The target is the transposon-transfer assisting protein from Bacillota.

Target sequence: MRNVNLEENELTITAIFQQHTKEETIQTLKEALEVLEQEESDSENDEIIEIINSTVGKLQQIEDKYYYSLDLNYYLNNLEDDAYEA

Starting nanobody, numbered sequentially along the chain: DVQLVESGGGLVQPGGSLRLSCAASGRTLFGYTMGWFRQAPGKEREFIGAIIWAAGITKYAVSEKGRFTISRDNSKNTLYLQMNSLRPEDTAVYYCAALRILSRGYFRDDADYWGQGTLVTVSS

Backbone model:
């Protein structure tokens, strides 16, 4: 049933880039990775690259049933006080 | 380090439009959420909206009435605020800010970089 443990940063990255399907989400993450890897390397970008790589690897292993049960919207951060619901 | 410089402010008549720019330098903004704030004299700095740079996802303050649009141009490393149907109440100094996409907390309190601001005056 369950099996792949996404860390909180990986859940956040998945939520930010999520599409309608798991497969589309994986593809969007791979495209983001390509863009980021074409940029000059720095420590902040390297951290994000590492998280995206780990996330893609885990999403490719995760069962669809489990993936679609995740509450990804919970992991979107609150960008501003006025935009969140109490 | 990221340096942010706003431009495009000025005097405009009520009902007019203005586009503000926030040019970033120092690094790409891929790992950042970019936001717009404003501060009128004697008031606290007010959040307008934000864009998650990599995803292009925008969010606006609940109080925003759909007159303002946030966009970006990745090739110019520049954030924009399009303001339409301007009113005297929109008179303020407008600021852009950058927050790491994985940062916890609220944009106002935890933004990593702020611009110096550009003045918008809406007056007859």
């Amino acid at each position: 049933m369950r099996n792949v443990n996404l860390e909180e940063n990986e859940l956040t990255i998945t939520a930010i880039f999520q599409q309608h399907t798991k497969e589309e989400t994986i593809q969007t993450l791979k495209e983001a990775l390509e863009v980021l890897e074409q940029e000059e390397s720095d420590s902040e970008n390297d951290e994000i690259i590492e998280i995206i790589n780990s996330t893609v690897g885990k999403l490719q292993q995760i069962e669809d049933k489990y993936y679609y049960s995740l509450d990804l919207n919970y992991y979107l951060n609150n960008l501003e006080d006025d935009a969140y619901e109490a | 380090d990221v340096q942010l410089v706003e431009s495009g402010g000025g005097l405009v008549q009520p009902g007019g439009s203005l586009r503000l720019s926030c040019a970033a330098s120092g690094r790409t903004l891929f790992g950042y959420t970019m936001g717009w704030f404003r501060q009128a004299p004697g008031k606290e700095r007010e959040f307008i909206g934000a864009i998650i740079w990599a995803a292009g996802i925008t969010k606006y303050a609940v109080s925003e009435k759909g007159r303002f649009t946030i966009s970006r141009d990745n090739s110019k490393n520049t954030l924009y605020l399009q303001m339409n149907s301007l009113r005297p109440e929109d008179t303020a100094v407008y600021y852009c800010a950058a927050l790491r996409i994985l940062s916890r907390g609220y944009f106002r309190d935890d933004a990593d970089y702020w611009g110096q601001g550009t003045l918008v005056t809406v007056s007859s």

All structures and binding effects described here are computed predictions, not measurements.

## Step 1: R27H, R100K and Y106L

The variant with R27H in CDR1 and R100K and Y106L in CDR3 is predicted to associate with the target about as readily as the starting design. The binder's R27 gives up a salt bridge to target E44, and H27 hydrogen-bonds to target E39 instead. K100 still rests against target E44 but lacks the arginine's salt bridges to E44 and E47, while L106 loses the tyrosine's contacts with target N78, E80 and Y84. The binder also shifts, and its new contacts may offset these losses. The starting design is kept.

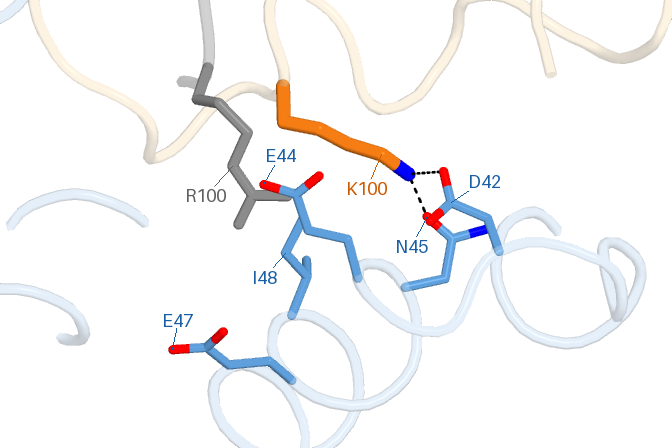
R100K near target E44 and E47, with the old side chain in gray, the new one in orange and target residues in blue. Dashes in these pictures mark polar contacts in a single prediction; the text goes by what most predictions agree on, which may be fewer bonds.

## Step 2: F30Y

For F30Y in CDR1, the predicted outcome is essentially no change in affinity. Tyrosine lies against the same nonpolar target residues as phenylalanine, A32, V35 and L36, although the pose moves. The added hydroxyl seems to be tolerated without offering anything useful, and the replacement is set aside.

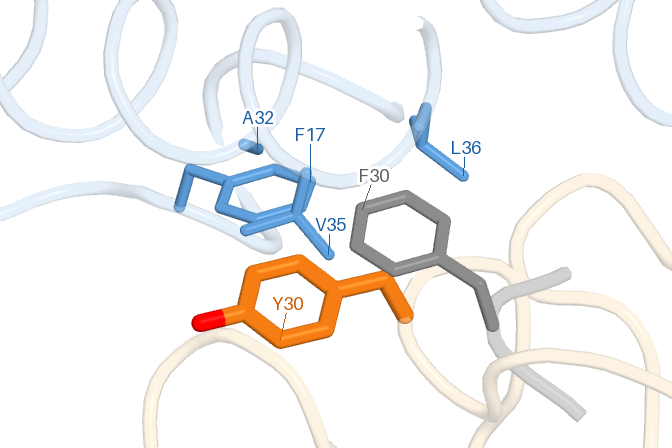
F30Y beside target F17, A32, V35 and L36.

## Step 3: A55N, I57R and Y106L

Built from the starting design, the variant with A55N and I57R in CDR2 and Y106L in CDR3 is the stronger predicted binder. The binder's A55 and I57 only graze target I16. In their place, N55 hydrogen-bonds to the backbone of I16 and R57 forms a salt bridge with target E85, while L106 makes looser contact than the tyrosine it replaces.

The new polar contacts are a plausible source of the gain, since arginine suits the target's acidic C-terminal stretch, but the replacements arrive together and none can take the credit alone. All three carry forward in the best design so far.

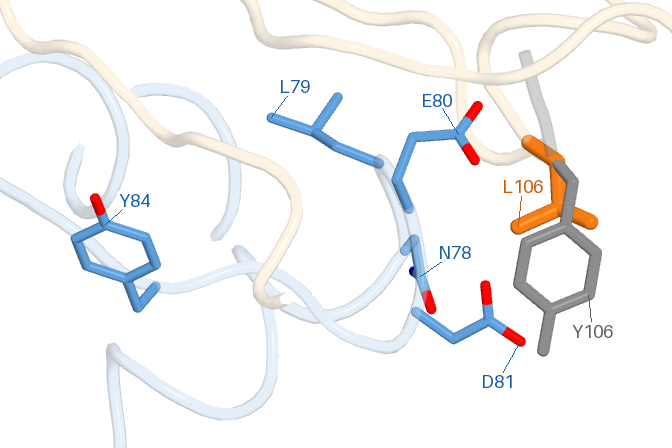
Y106L with target N78, L79, E80, D81 and Y84.

## Step 4: R57E

Applied to the best design so far, R57E in CDR2 is predicted to be detrimental to binding. The salt bridge to target E85 disappears, and the glutamate merely brushes target L76. Reversing the charge near an acidic surface probably turns attraction into repulsion, so R57 stays.

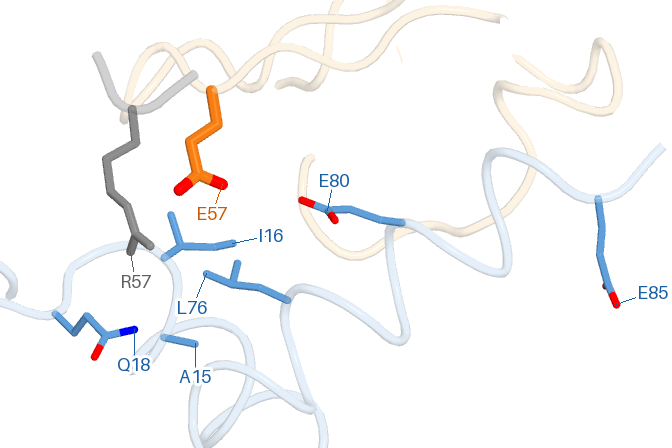
R57E with target I16, L76, E80 and E85.

## Step 5: T28G, R104Y and G105T

With T28G in CDR1 and R104Y and G105T in CDR3, the nanobody is expected to bind less strongly. Glycine at binder position 28 has no side chain to lay against target E39, and Y104 cannot reproduce the arginine's salt bridge to target E8. Binder T105 finds no lasting partner. Either loss could explain the result, and this step cannot separate them. None of the replacements is kept.

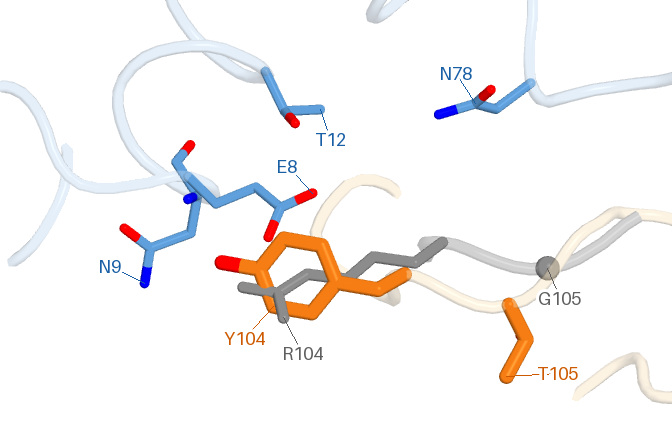
R104Y and G105T with target E8, N9, T12 and N78.

## Step 6: F30I

The F30I variant is modelled as associating more readily than the best design so far. In CDR1, isoleucine keeps the contacts with target A32 and L36 and also reaches target F17. The binder settles differently, bringing its T28 against target V35 and its Y113 into a hydrogen bond with target E44. A compact, branched side chain may fit this hydrophobic patch better than either aromatic ring tried here. F30I carries forward.

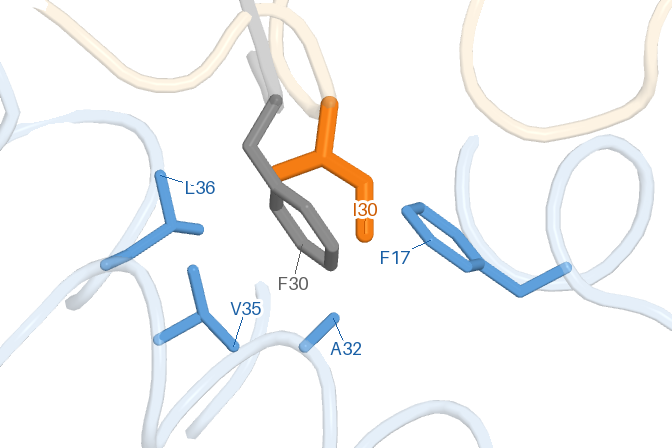
F30I beside target F17, A32, V35 and L36.

## Step 7: N55V, K59I and R108Y

For N55V and K59I in CDR2 together with R108Y in CDR3, the predicted outcome is a large loss of affinity. Binder V55 touches target F17 but cannot make the asparagine's hydrogen bond to the target I16 backbone. I59 lies against target E80 and Y84, without the lysine's salt bridge to D81 or hydrogen bond to the E80 backbone. Neither residue at binder position 108 engages the target steadily.

The pose also moves, and binder R57 loses a hydrogen bond to target N77. The added nonpolar contact apparently cannot repay the lost polar bonds, and the variant is dropped.

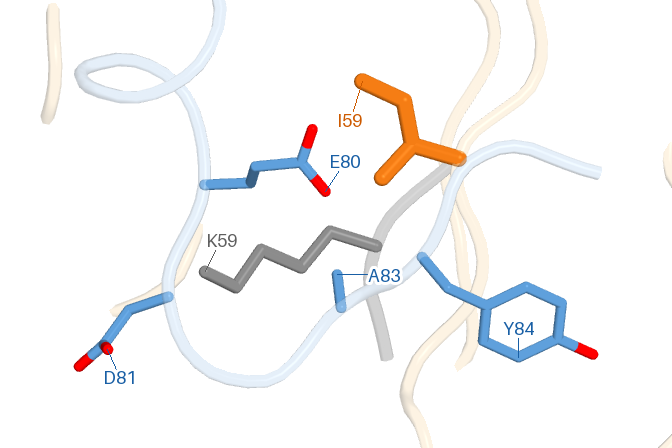
K59I with target E80, D81, A83 and Y84.

## Step 8: N55I

Built from the best design so far, the N55I variant is predicted to be a far weaker binder. The modelling yields no reliable placement for it, so its contacts cannot be interpreted. Isoleucine has no polar group to stand in for the CDR2 asparagine at the target I16 backbone, which is a likely cause. N55 stays.

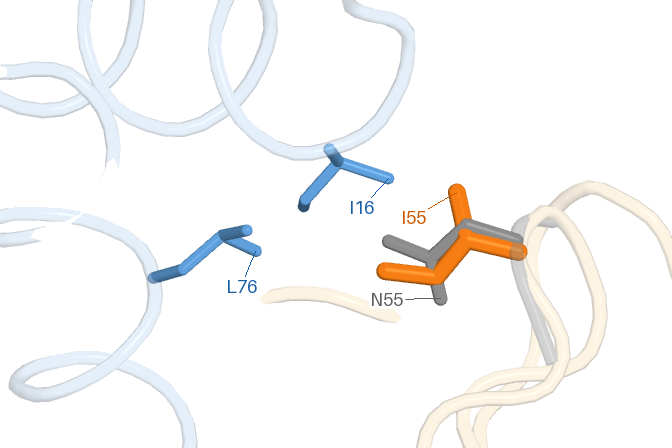
N55I with target I16 and L76.

## Step 9: N55D

N55D is predicted to be severely detrimental to binding. Aspartate has nearly the shape of asparagine, yet it only skims target I16 and the backbone hydrogen bond is gone. Binder R57 also loses its bond to target N77.

Asparagine's amide can donate a hydrogen bond, whereas the side chains of charged aspartate, valine and isoleucine cannot. That suggests the position needs a donor, and N55 is retained.

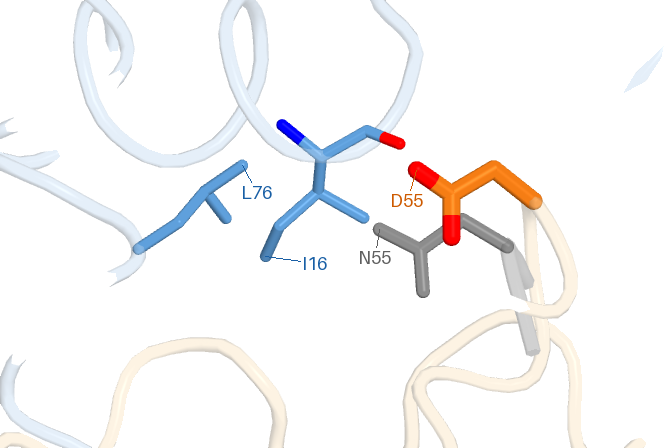
N55D with target I16 and L76.

## Step 10: R104F

If the binder takes R104F in CDR3, it is expected to bind less strongly. In the best design so far, R104 lies against target D82, while phenylalanine makes only glancing contact with target L79. Binder L102 gains contact with target I48, apparently too little to compensate. A flexible, positive side chain probably suits these acidic surroundings better than a ring, and R104 stays.

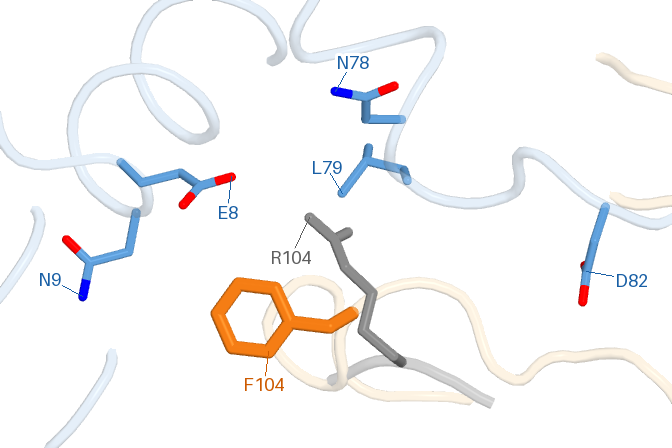
R104F with target E8, N9, L79 and D82.

## Step 11: R108H

The R108H variant is computed to associate about as readily as the best design so far. This CDR3 arginine has no persistent target contact, and histidine scarcely reaches target D82, so the position appears peripheral. Some contacts vanish elsewhere, including the salt bridge from binder K59 to target D81, without an evident cost. The replacement is not adopted.

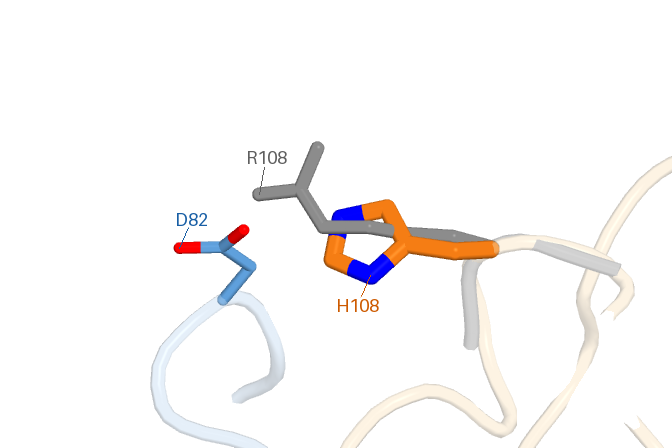
R108H near target D82.

## Step 12: G31T

For G31T in CDR1, the predicted outcome is a gain of affinity. Glycine hardly meets target I48, whereas threonine fits against both L36 and I48, probably filling space beside these hydrophobic helix residues. Binder I30 exchanges contact with target F17 for V35, and binder R57 gains a hydrogen bond to target N73.

The gain comes even though binder R27 and Y32 lose their polar bonds to target E44, which hints that the packing is worth more here. G31T carries forward.

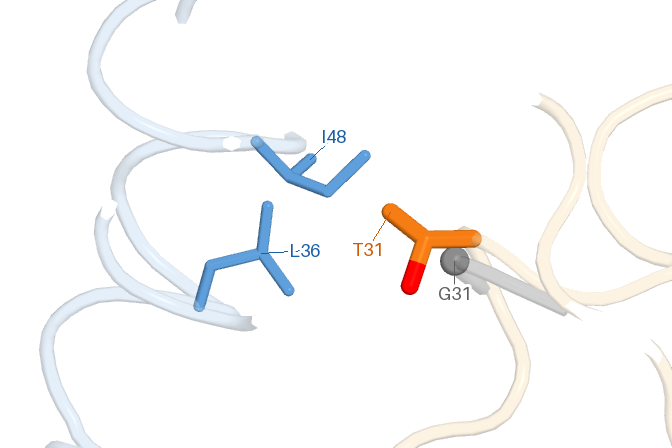
G31T with target L36 and I48.

## Step 13: I101L

Built from the best design so far, the I101L variant is predicted to be neither clearly stronger nor weaker. In CDR3, isoleucine contacts target I13 and I16, and leucine keeps only I16. The two side chains have the same size and similar hydrophobicity, which may be enough to preserve the fit. I101 stays.

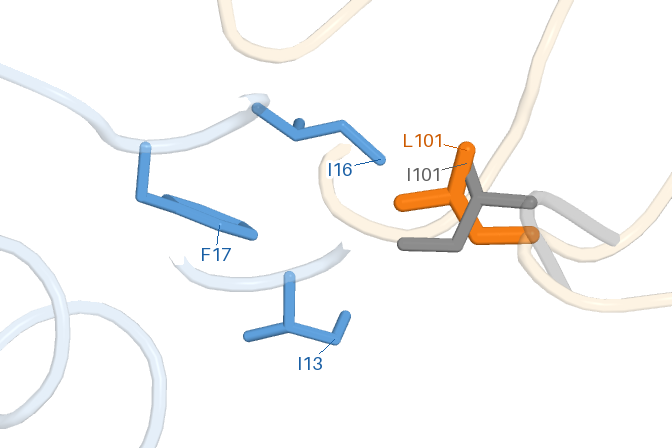
I101L beside target I13, I16 and F17.

## Step 14: R104G

Applied to this binder, R104G is predicted to be detrimental to binding. The CDR3 arginine now hydrogen-bonds to target N9, and glycine holds no contact in its place. Arginine's target partner varies between models, from E8 to D82 to N9, so its value may lie in reach and charge more than in one fixed bond. It is kept.

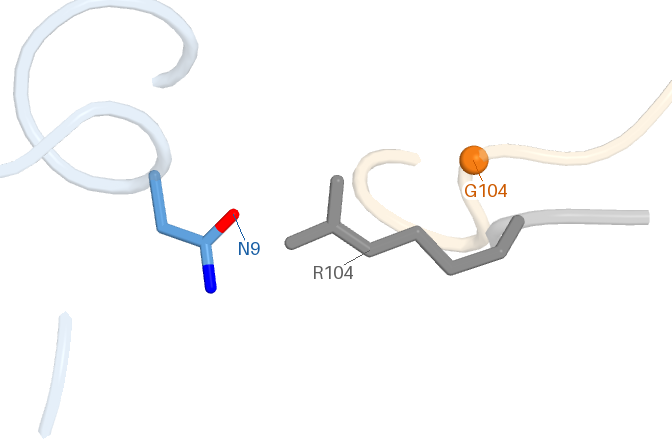
R104G near target N9.

## Step 15: L106N

With L106N in CDR3, the nanobody is expected to bind about as strongly as before. Leucine sits loosely by target D82, A83 and E85, while asparagine rests on A83. The similar showing of a nonpolar and a polar side chain suggests that little depends on this position. L106 remains.

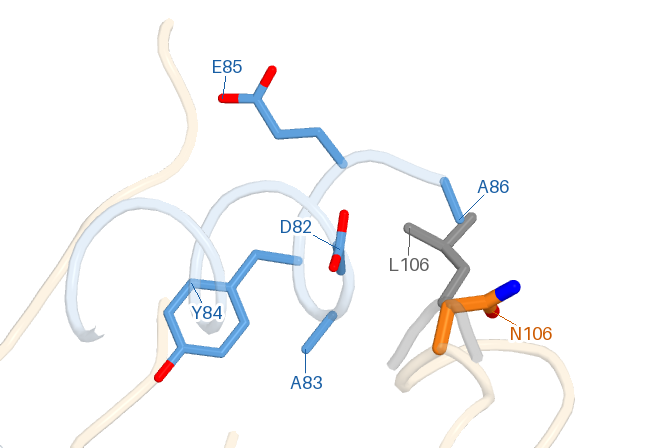
L106N with target D82, A83, Y84 and E85.

## Step 16: T28Y

The T28Y variant is predicted to associate less readily than the best design so far. In CDR1, threonine lies against target V35 and E39, and its backbone hydrogen-bonds to E39. Tyrosine keeps only V35. Nearby, binder I30 loses target L36 and binder T31 loses target I48, so the bulky ring may be displacing the loop. New hydrogen bonds from CDR2 do not appear to make up for this, and T28 stays.

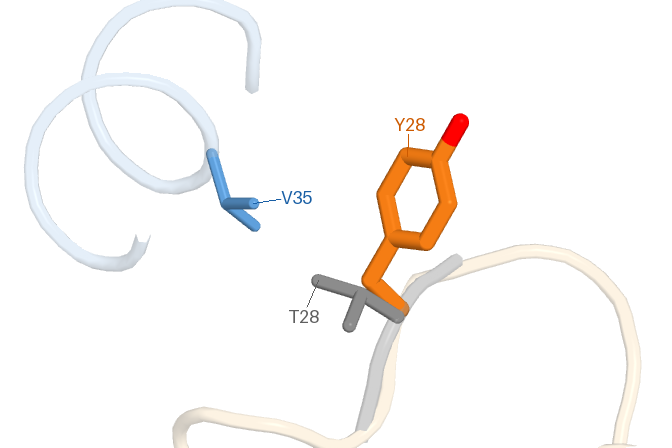
T28Y near target V35, with the old binder laid onto the new pose.

## Step 17: I101V

For I101V in CDR3, the predicted outcome is a loss of affinity. Valine keeps target I16 and loses I13, but so does leucine without a penalty, so that contact alone cannot be the explanation. Valine is also a carbon smaller, and here binder I30 loses target L36. Reduced hydrophobic bulk may loosen the wider fit. I101 is retained.

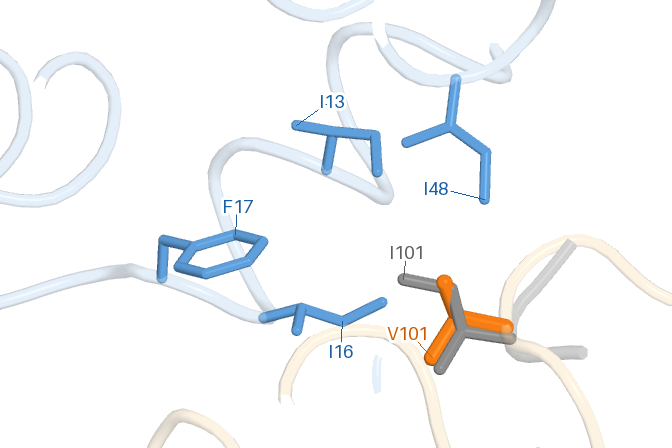
I101V with target I13, I16, F17 and I48.

## Step 18: K59G

Built from the best design so far, the K59G variant is the weaker predicted binder. The CDR2 lysine runs along target E80 and Y84 and forms a salt bridge with D81, while glycine leaves only a faint contact with Y84. Binder I30 and R57 lose contacts too. Since the salt bridge disappears harmlessly in step 11, lysine's length may matter alongside its charge. K59 stays.

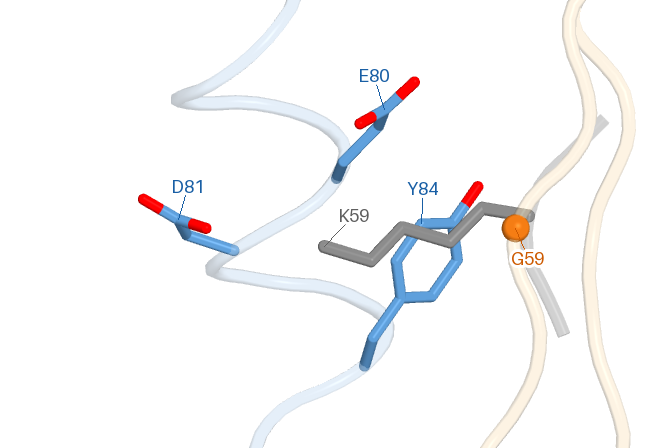
K59G with target E80, D81 and Y84.

## The resulting design

The best design overall comes from step 12. It differs from the start by F30I, G31T, A55N, I57R and Y106L, and is predicted to bind far better, with a confidently modelled interface.

Final sequence: DVQLVESGGGLVQPGGSLRLSCAASGRTLITYTMGWFRQAPGKEREFIGAIIWANGRTKYAVSEKGRFTISRDNSKNTLYLQMNSLRPEDTAVYYCAALRILSRGLFRDDADYWGQGTLVTVSS

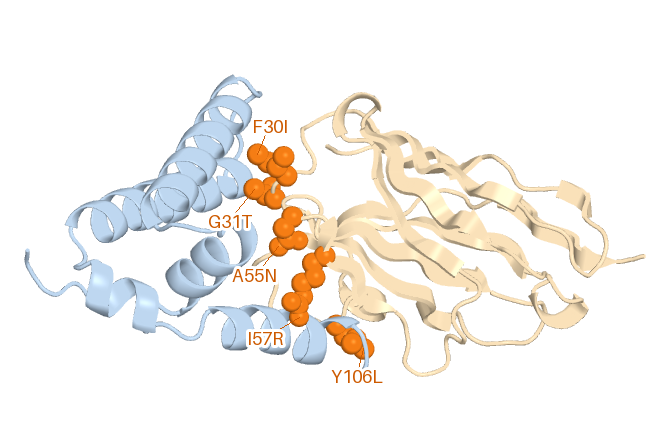
The whole final complex, with the target in pale blue, the binder in pale orange and side chains that differ from the start as orange spheres.

## What this target wants

The predictions favor closely fitted side chains against the target's hydrophobic helix surfaces. In CDR1, that means compact, branched residues: binder T28, I30 and T31 cover target A32, V35, L36 and I48. In CDR3, it means isoleucine or leucine at position 101 against target I16. The neighboring binder L102 is also well embedded, though no step varies it.

Around this packing, the predictions favor a hydrogen-bond donor, asparagine, at binder position 55 for the target I16 backbone. They also favor long, positive side chains at binder positions 57, 59 and 104, facing acidic and polar target residues such as E80, D81 and N9. Binder positions 106 and 108 appear more tolerant.

Above all, the predictions argue against nonpolar or acidic replacements for binder N55. They also disfavor a negative charge at 57, a bulky ring at 28 or 104, and shortening the side chains at 59, 101 or 104.